Design review of a minibinder against a DUF1801 domain-containing protein

The surface covered by the binder consisted mainly of strands and loops, where aromatic and methionine side chains lay beside serines, glycines and basic residues. It belonged to the DUF1801 domain-containing protein of Agromyces mariniharenae, and the binder was a 68-residue, two-helix design. All structures and changes in binding were computed, and none was measured experimentally.

Target sequence: MGEMSDYIAGLEEPERDLIERIRARAVSLVPEAVEGVSYGMPALRYRDSPLLSLMSTKDHIGLYPFSPEVVSSVQGELEGWSWSKGTIRFTPEHPLPESLVDRIILLRRDQIDAAKKR

Starting binder: DEEEEDLEDQRAFLREMAREINEVRRKVKEEGSEEIEERLKWIEEDFNFFLELYIKIIREFEERKKQQ

This is the structural model for those sequences.
Amino acid sequence: MGEMSDYIAGLEEPERDLIERIRARAVSLVPEAVEGVSYGMPALRYRDSPLLSLMSTKDHIGLYPFSPEVVSSVQGELEGWSWSKGTIRFTPEHPLPESLVDRIILLRRDQIDAAKKR
Amino acid sequence: DEEEEDLEDQRAFLREMAREINEVRRKVKEEGSEEIEERLKWIEEDFNFFLELYIKIIREFEERKKQQ
């Protein structure tokens, strides 16, 4: 059991199920990703770089693709959600669309791959 | 080293959030909407969360170094 799975196992519903579904989706899309820690957070890591973390806080869930550029590239689809340069925020009652989450994950993967081509 | 670089990245992230908080506070004064105020609350919540996490990590590293 990895660091992110351990964190998720300690969460209450409905956050636990929602975050676990996103974690499982990310592993399906990026099968080489492994669980670890990045920026002090439980995270998925890909090719030694942070890929994705989700953290449940008091009033929201934060999704962290570890890239202001990835957030910027999807910001036109974030009307109705709170976001910052490295963070997208949502709740179980107003979740991000699955296709948007998929795109965020794949954008970050592609960014990591591009940085490693040298 | 990577550990020191990760700590610098965390500090930079906190600085970015602080700048954003200041920008949104200014917008609250200009527009004064309930929606913008709620967004500010969530950004401040994130800042406090990451600040606490960063402080905890720093204390643990310094304590381990003293024991070595």

1. With p.Glu20Pro/p.Phe50Glu, predicted affinity fell below that of the starting design, which remained the current lead. Neither could be placed reliably on the target, so contacts offered no explanation. Proline may have disrupted helix 1, while helix 2 traded a hydrophobic ring for a charge.

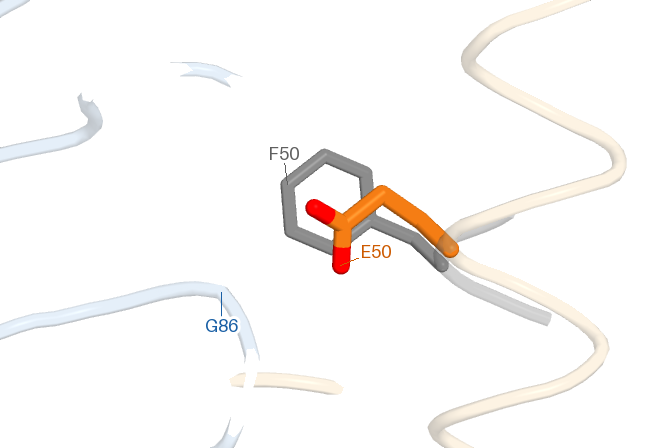
Substitution p.Phe50Glu near target Gly86, with the old binder overlaid on the new pose, the old side chain gray, the new one orange and target residues blue. Here and below, any dashes link polar atoms that lie close in one sampled model; only those that persist from model to model count as bonds in the text.

2. The helix 2 substitutions p.Ile43Asp/p.Asp46Gln weakened the modelled interaction and were dropped. The binder's position was still uncertain, leaving the cause unresolved.

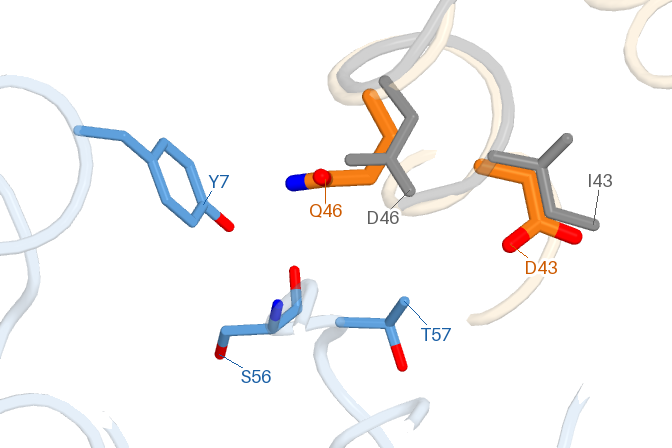
Substitutions p.Ile43Asp/p.Asp46Gln with target Tyr7, Ser56 and Thr57, the old binder overlaid on the new pose.

3. Candidate p.Asp6Glu/p.Phe13Tyr was predicted to bind far more tightly and became the current lead. A defined pose emerged, in which Glu6 on helix 1 lay against target Tyr39 and hydrogen-bonded to its backbone. Binder Tyr13 hydrogen-bonded to the target loop at Gly86 and Thr87. The longer acid and added hydroxyl may have brought exposed backbone within reach, but neither was tested alone.

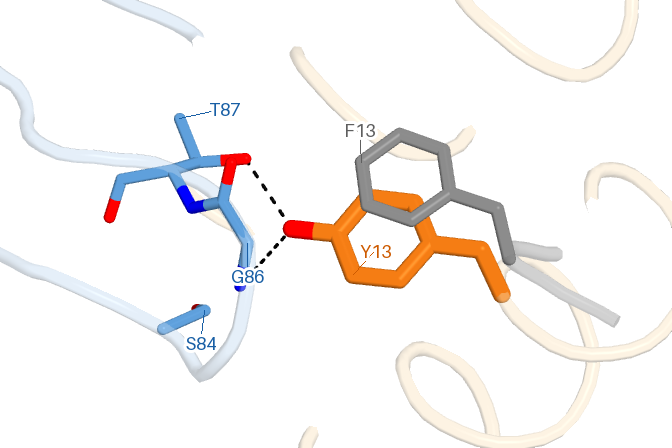
Substitution p.Phe13Tyr with target Ser84, Gly86 and Thr87.

4. After p.Gln10Met/p.Lys66Ala, predicted affinity rose, and both substitutions were carried forward. On helix 1, Met10 gave up glutamine's hydrogen bond to the backbone of target Tyr39 but still rested against that residue, whose ring may suit a flexible, nonpolar neighbor. Position 66 on helix 2 had no lasting target contact before or after, although an indirect contribution remained possible.

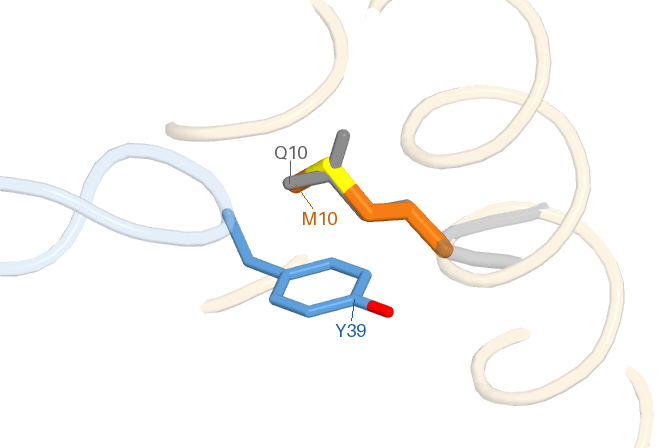
Substitution p.Gln10Met with target Tyr39.

5. With p.Lys41Glu/p.Glu45Ser on helix 2, the modelled interaction got weaker than the current lead's. Binder position 41 lost its salt bridge to target Asp59. Binder Glu45 had hydrogen-bonded to target His60 and the Asp59 backbone, whereas serine only grazed them. These losses apparently outweighed any relief from removing an acid close to Asp59.

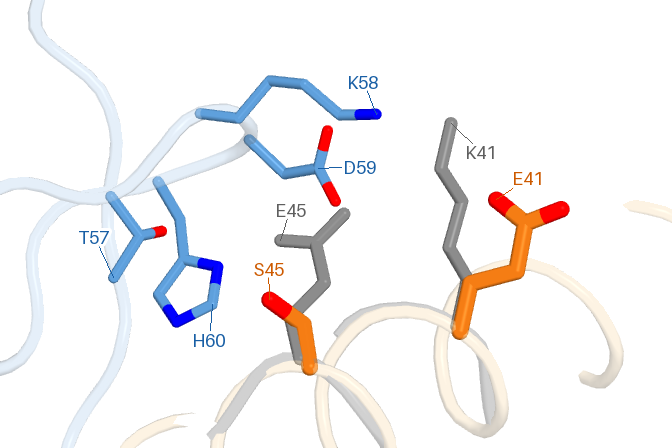
Substitutions p.Lys41Glu/p.Glu45Ser with target Thr57, Lys58, Asp59 and His60.

6. Substitutions p.Glu16Ala/p.Glu30Arg on helix 1 lowered predicted affinity sharply. Alanine could not maintain binder Glu16's salt bridge to target Lys85, and the bridge from binder Lys41 to target Asp59 also disappeared. Lost charge pairing was a plausible cause, though binder position 30, without a steady target contact in either form, could also have mattered.

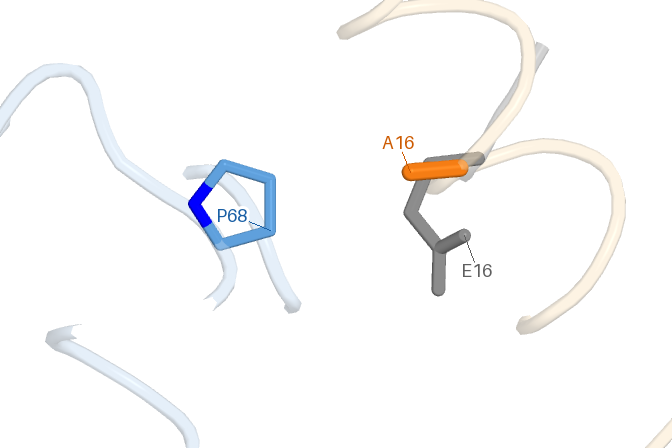
Substitution p.Glu16Ala with target Pro68, the old binder overlaid on the new pose.

7. Candidate p.Glu2Pro/p.Ile43Lys was predicted to bind much more weakly and could no longer be placed reliably. Glu2 on helix 1 had only brushed target Arg45, as Ile43 on helix 2 had brushed target Ser84 and Arg89. Such light contacts explained little, although a lysine near Arg89 might have been repelled.

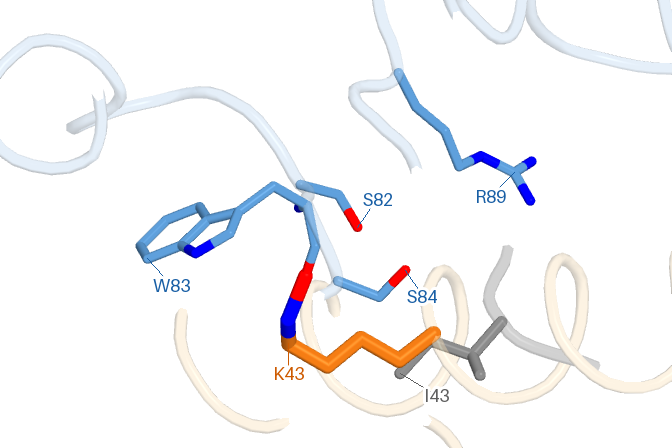
Substitution p.Ile43Lys with target Ser82, Trp83, Ser84 and Arg89.

8. For p.Glu6Ile/p.Asp9Val on helix 1, predicted affinity fell. Both new side chains still touched target Tyr39, but the acids' hydrogen bonds to it were gone. Binder Tyr13 also lost its bonds to the backbone of target Gly86 and Thr87. Nonpolar contact alone seemed a poor replacement here.

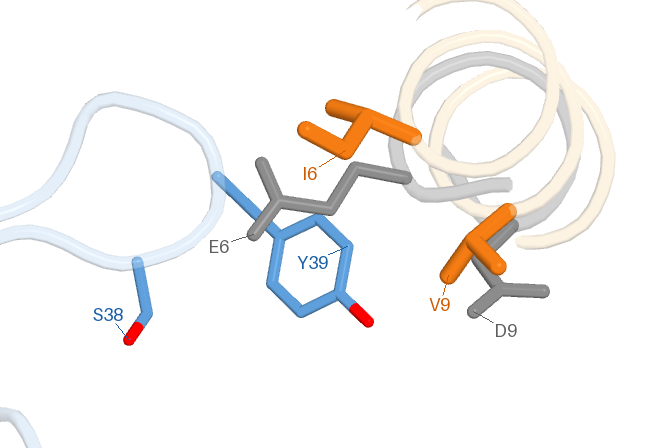
Substitutions p.Glu6Ile/p.Asp9Val with target Ser38 and Tyr39.

9. The pair p.Lys41Ala/p.Asp46Gly made the modelled interaction far weaker and left the pose uncertain. In the current lead, Lys41 formed a salt bridge with target Asp59, while binder Asp46 paired with target Arg89 and hydrogen-bonded to target His60. Removing those charges probably hurt, and glycine may also have loosened helix 2.

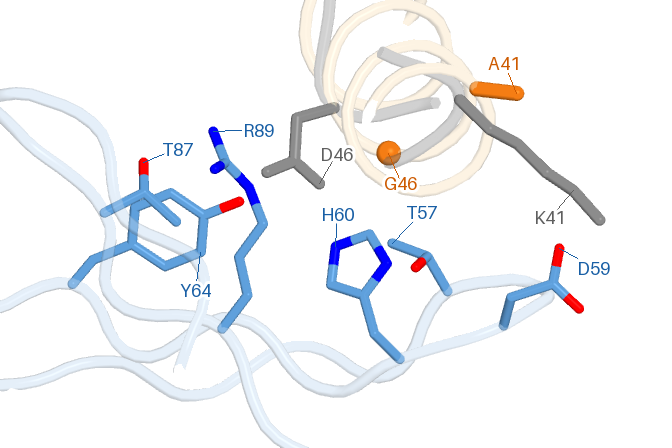
Substitutions p.Lys41Ala/p.Asp46Gly overlaid on the earlier pose, with target Asp59, His60 and Arg89.

10. With p.Glu20Asp/p.Lys41Pro, predicted affinity fell steeply. The shorter acid on helix 1 lost the hydrogen bond to target Ser84. Proline removed the salt bridge to target Asp59 and may have distorted helix 2. New contacts from binder Glu45 to target Thr57 and Lys58 evidently did not compensate.

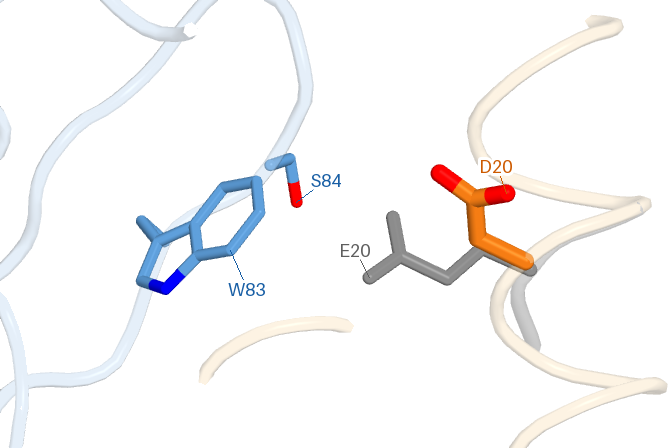
Substitution p.Glu20Asp with target Trp83 and Ser84.

11. Candidate p.Trp42Asp/p.Asp46Ser was predicted to bind far more weakly, with no dependable placement. Binder Trp42 had lain across target Asp59, His60, Ser82, Arg89 and Thr91, and binder Asp46 had paired with Arg89. Helix 2 thus gave up a broad ring and an established salt bridge together, and either loss could have contributed.

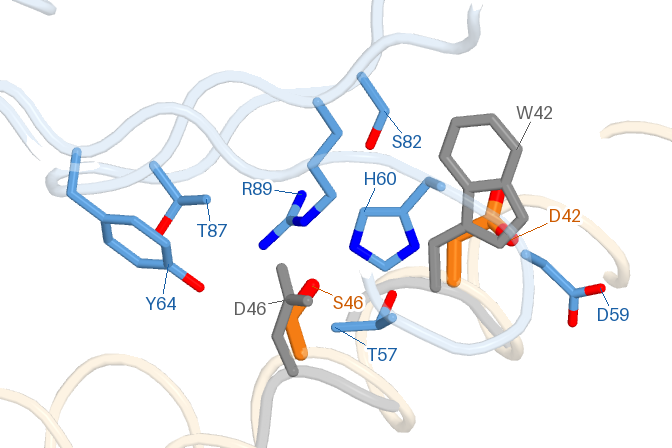
Substitutions p.Trp42Asp/p.Asp46Ser overlaid on the earlier pose, with target Asp59, His60, Ser82 and Arg89.

12. Following p.Glu16Val/p.Leu53Met, the modelled interaction got much weaker. Val16 on helix 1 touched target Pro68 and Lys85 but could not form the salt bridge to the latter. On helix 2, Met53 kept leucine's contact with target Gly40 and lost that with Met41. Both charge pairing and nonpolar fit may have suffered.

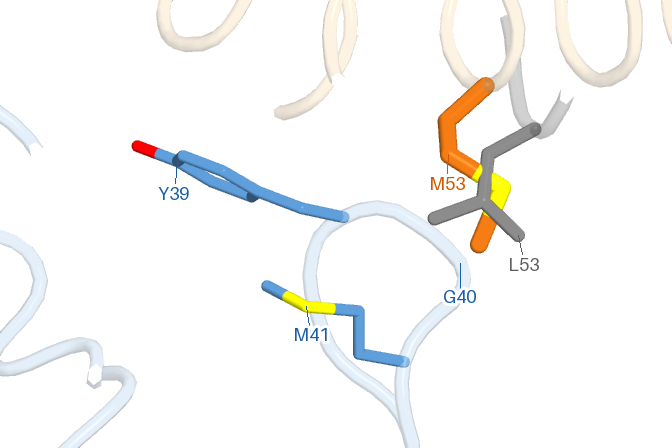
Substitution p.Leu53Met with target Tyr39, Gly40 and Met41.

13. Substitutions p.Glu2Leu/p.Leu53Phe brought a large fall in predicted affinity. Binder position 2 lost only a glancing contact with target Arg45. Binder Phe53 still met target Gly40 and Met41, but the pose shifted, perhaps to accommodate the ring. Binder Asp9 lost its hydrogen bond to target Tyr39, and binder Tyr13 switched its hydrogen bonding from target Thr87 to the Ser67 backbone.

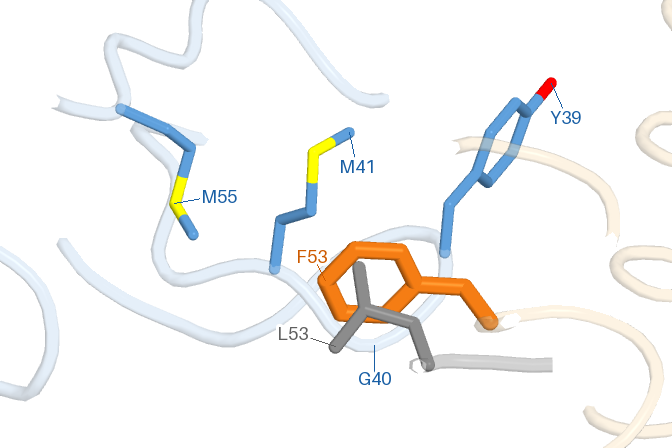
Substitution p.Leu53Phe with target Tyr39, Gly40, Met41 and Met55.

14. With p.Glu20Gly/p.Phe49Tyr, the binder was predicted to bind much more weakly, and its placement became uncertain. Glycine removed the side chain that had bonded to target Ser84 and may have destabilized helix 1. Phe49 on helix 2 had nestled against target Met41 and Met55, a nonpolar setting that might not accommodate a hydroxyl.

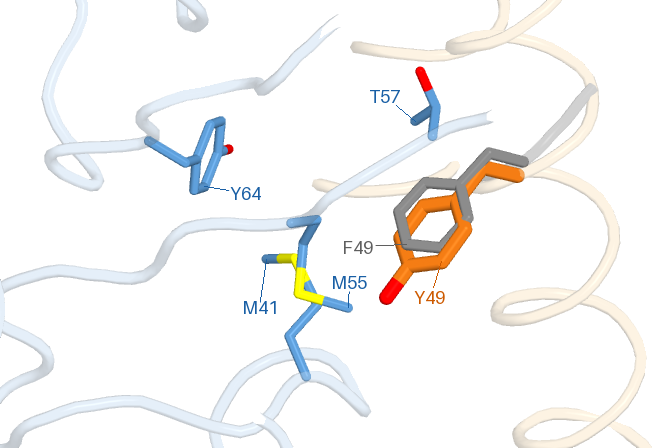
Substitution p.Phe49Tyr with target Met41, Met55, Thr57 and Tyr64.

15. The pair p.Glu6Gln/p.Leu53Val weakened the modelled interaction. Binder Gln6 preserved the packing and backbone hydrogen bond with target Tyr39, whereas the shorter binder Val53 no longer reached target Met41. That made valine the likelier cause, though it was not tested separately.

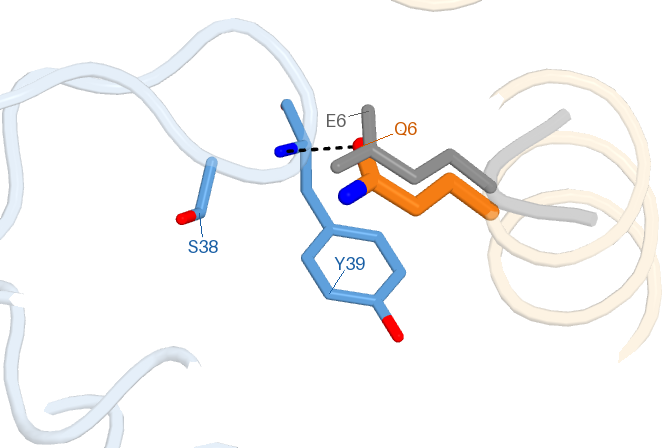
Substitution p.Glu6Gln with target Ser38 and Tyr39.

16. With p.Trp42Asp/p.Glu52Ser on helix 2, predicted affinity rose, and this candidate became the current lead. In place of tryptophan's broad packing, binder Asp42 formed a salt bridge with target Arg89 and hydrogen bonds with Ser82 and Arg89. Binder position 52 had no persistent target contact in either form. The pose shifted, taking binder Asp9 off target Tyr39 and bringing binder Tyr13 against target Tyr39, Phe66 and the Ser67 backbone. The contrast with candidate 11 suggested that Asp42 was useful when binder Asp46 remained, although Ser52 may also have helped.

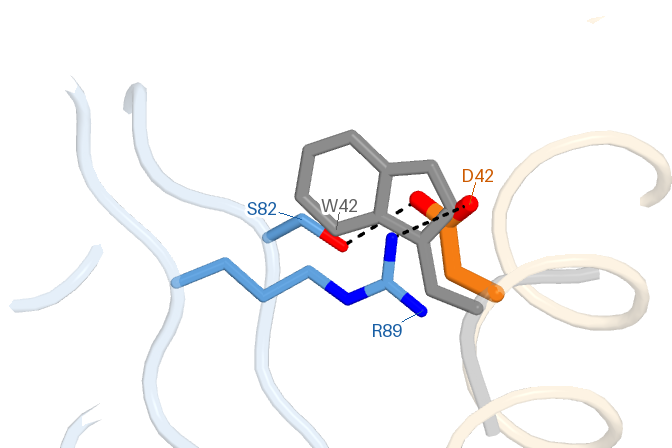
Substitution p.Trp42Asp with target Ser82 and Arg89, the old binder overlaid on the new pose.

17. Candidate p.Met10Phe/p.Ile43Ala was predicted to bind more weakly than the current lead. Binder Phe10 retained contact with target Tyr39, but binder Ala43 only skimmed target Ser84, where isoleucine had packed. Binder Tyr13 also lost its bonds to the backbone of target Ser67 and Lys85. These losses seemed to outweigh gains that included a salt bridge from binder Glu6 to target Arg45.

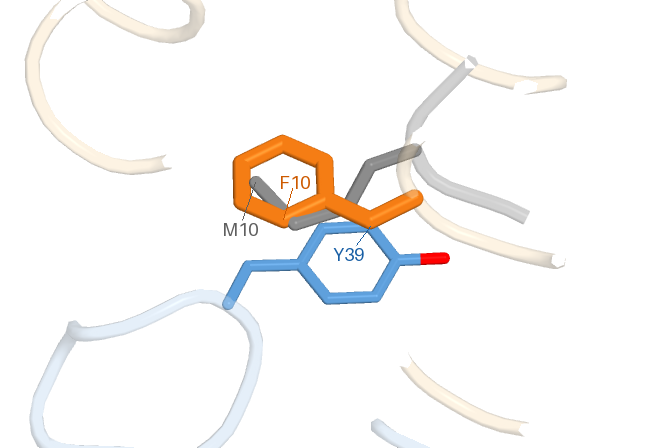
Substitution p.Met10Phe with target Tyr39.

Candidate 16 was the best overall, with a confidently modelled interface and far higher predicted affinity than the start. It carried p.Asp6Glu/p.Gln10Met/p.Phe13Tyr/p.Trp42Asp/p.Glu52Ser/p.Lys66Ala, accumulated from candidates 3, 4 and 16.

Final binder: DEEEEELEDMRAYLREMAREINEVRRKVKEEGSEEIEERLKDIEEDFNFFLSLYIKIIREFEERKAQQ

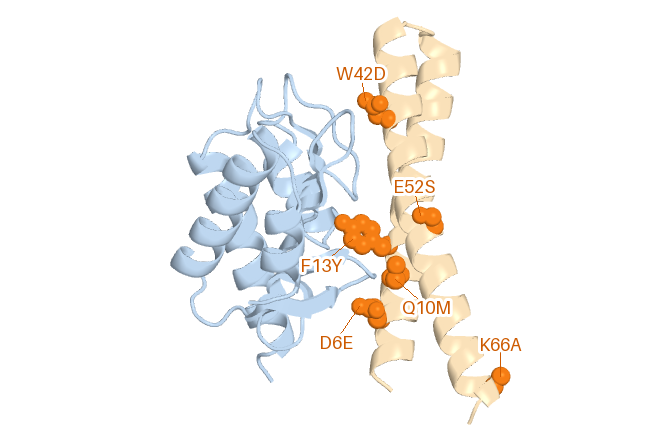
The final complex, with the target pale blue, the binder pale orange and side chains that differ from the start as orange spheres.

On helix 1, the predictions favored side chains that packed against the target's loops and hydrogen-bonded to their backbone. Binder Glu6 and Met10 supplied polar and nonpolar contact at target Tyr39, while binder Tyr13 offered a ring and hydroxyl between the target's Ser67 and Lys85 loops. Glutamates were preferred at binder positions 16 and 20, which finally lay by target Pro68 and by Ser84 and Lys85, respectively.

On helix 2, they favored acids at positions 42, 45 and 46 around target Arg89, with binder Ile43 against target Ser84. Hydrophobic binder residues Phe49, Phe50, Leu53 and Ile57 covered the target patch of Tyr39, Met41 and Tyr64. Because substitutions came in pairs, preferences at single positions remained inferences. Within that limit, the predictions argued against removing binder Asp46, replacing Ile43 or Leu53, adding a hydroxyl at position 49, making positions 6 and 9 nonpolar, or putting proline or glycine into either helix.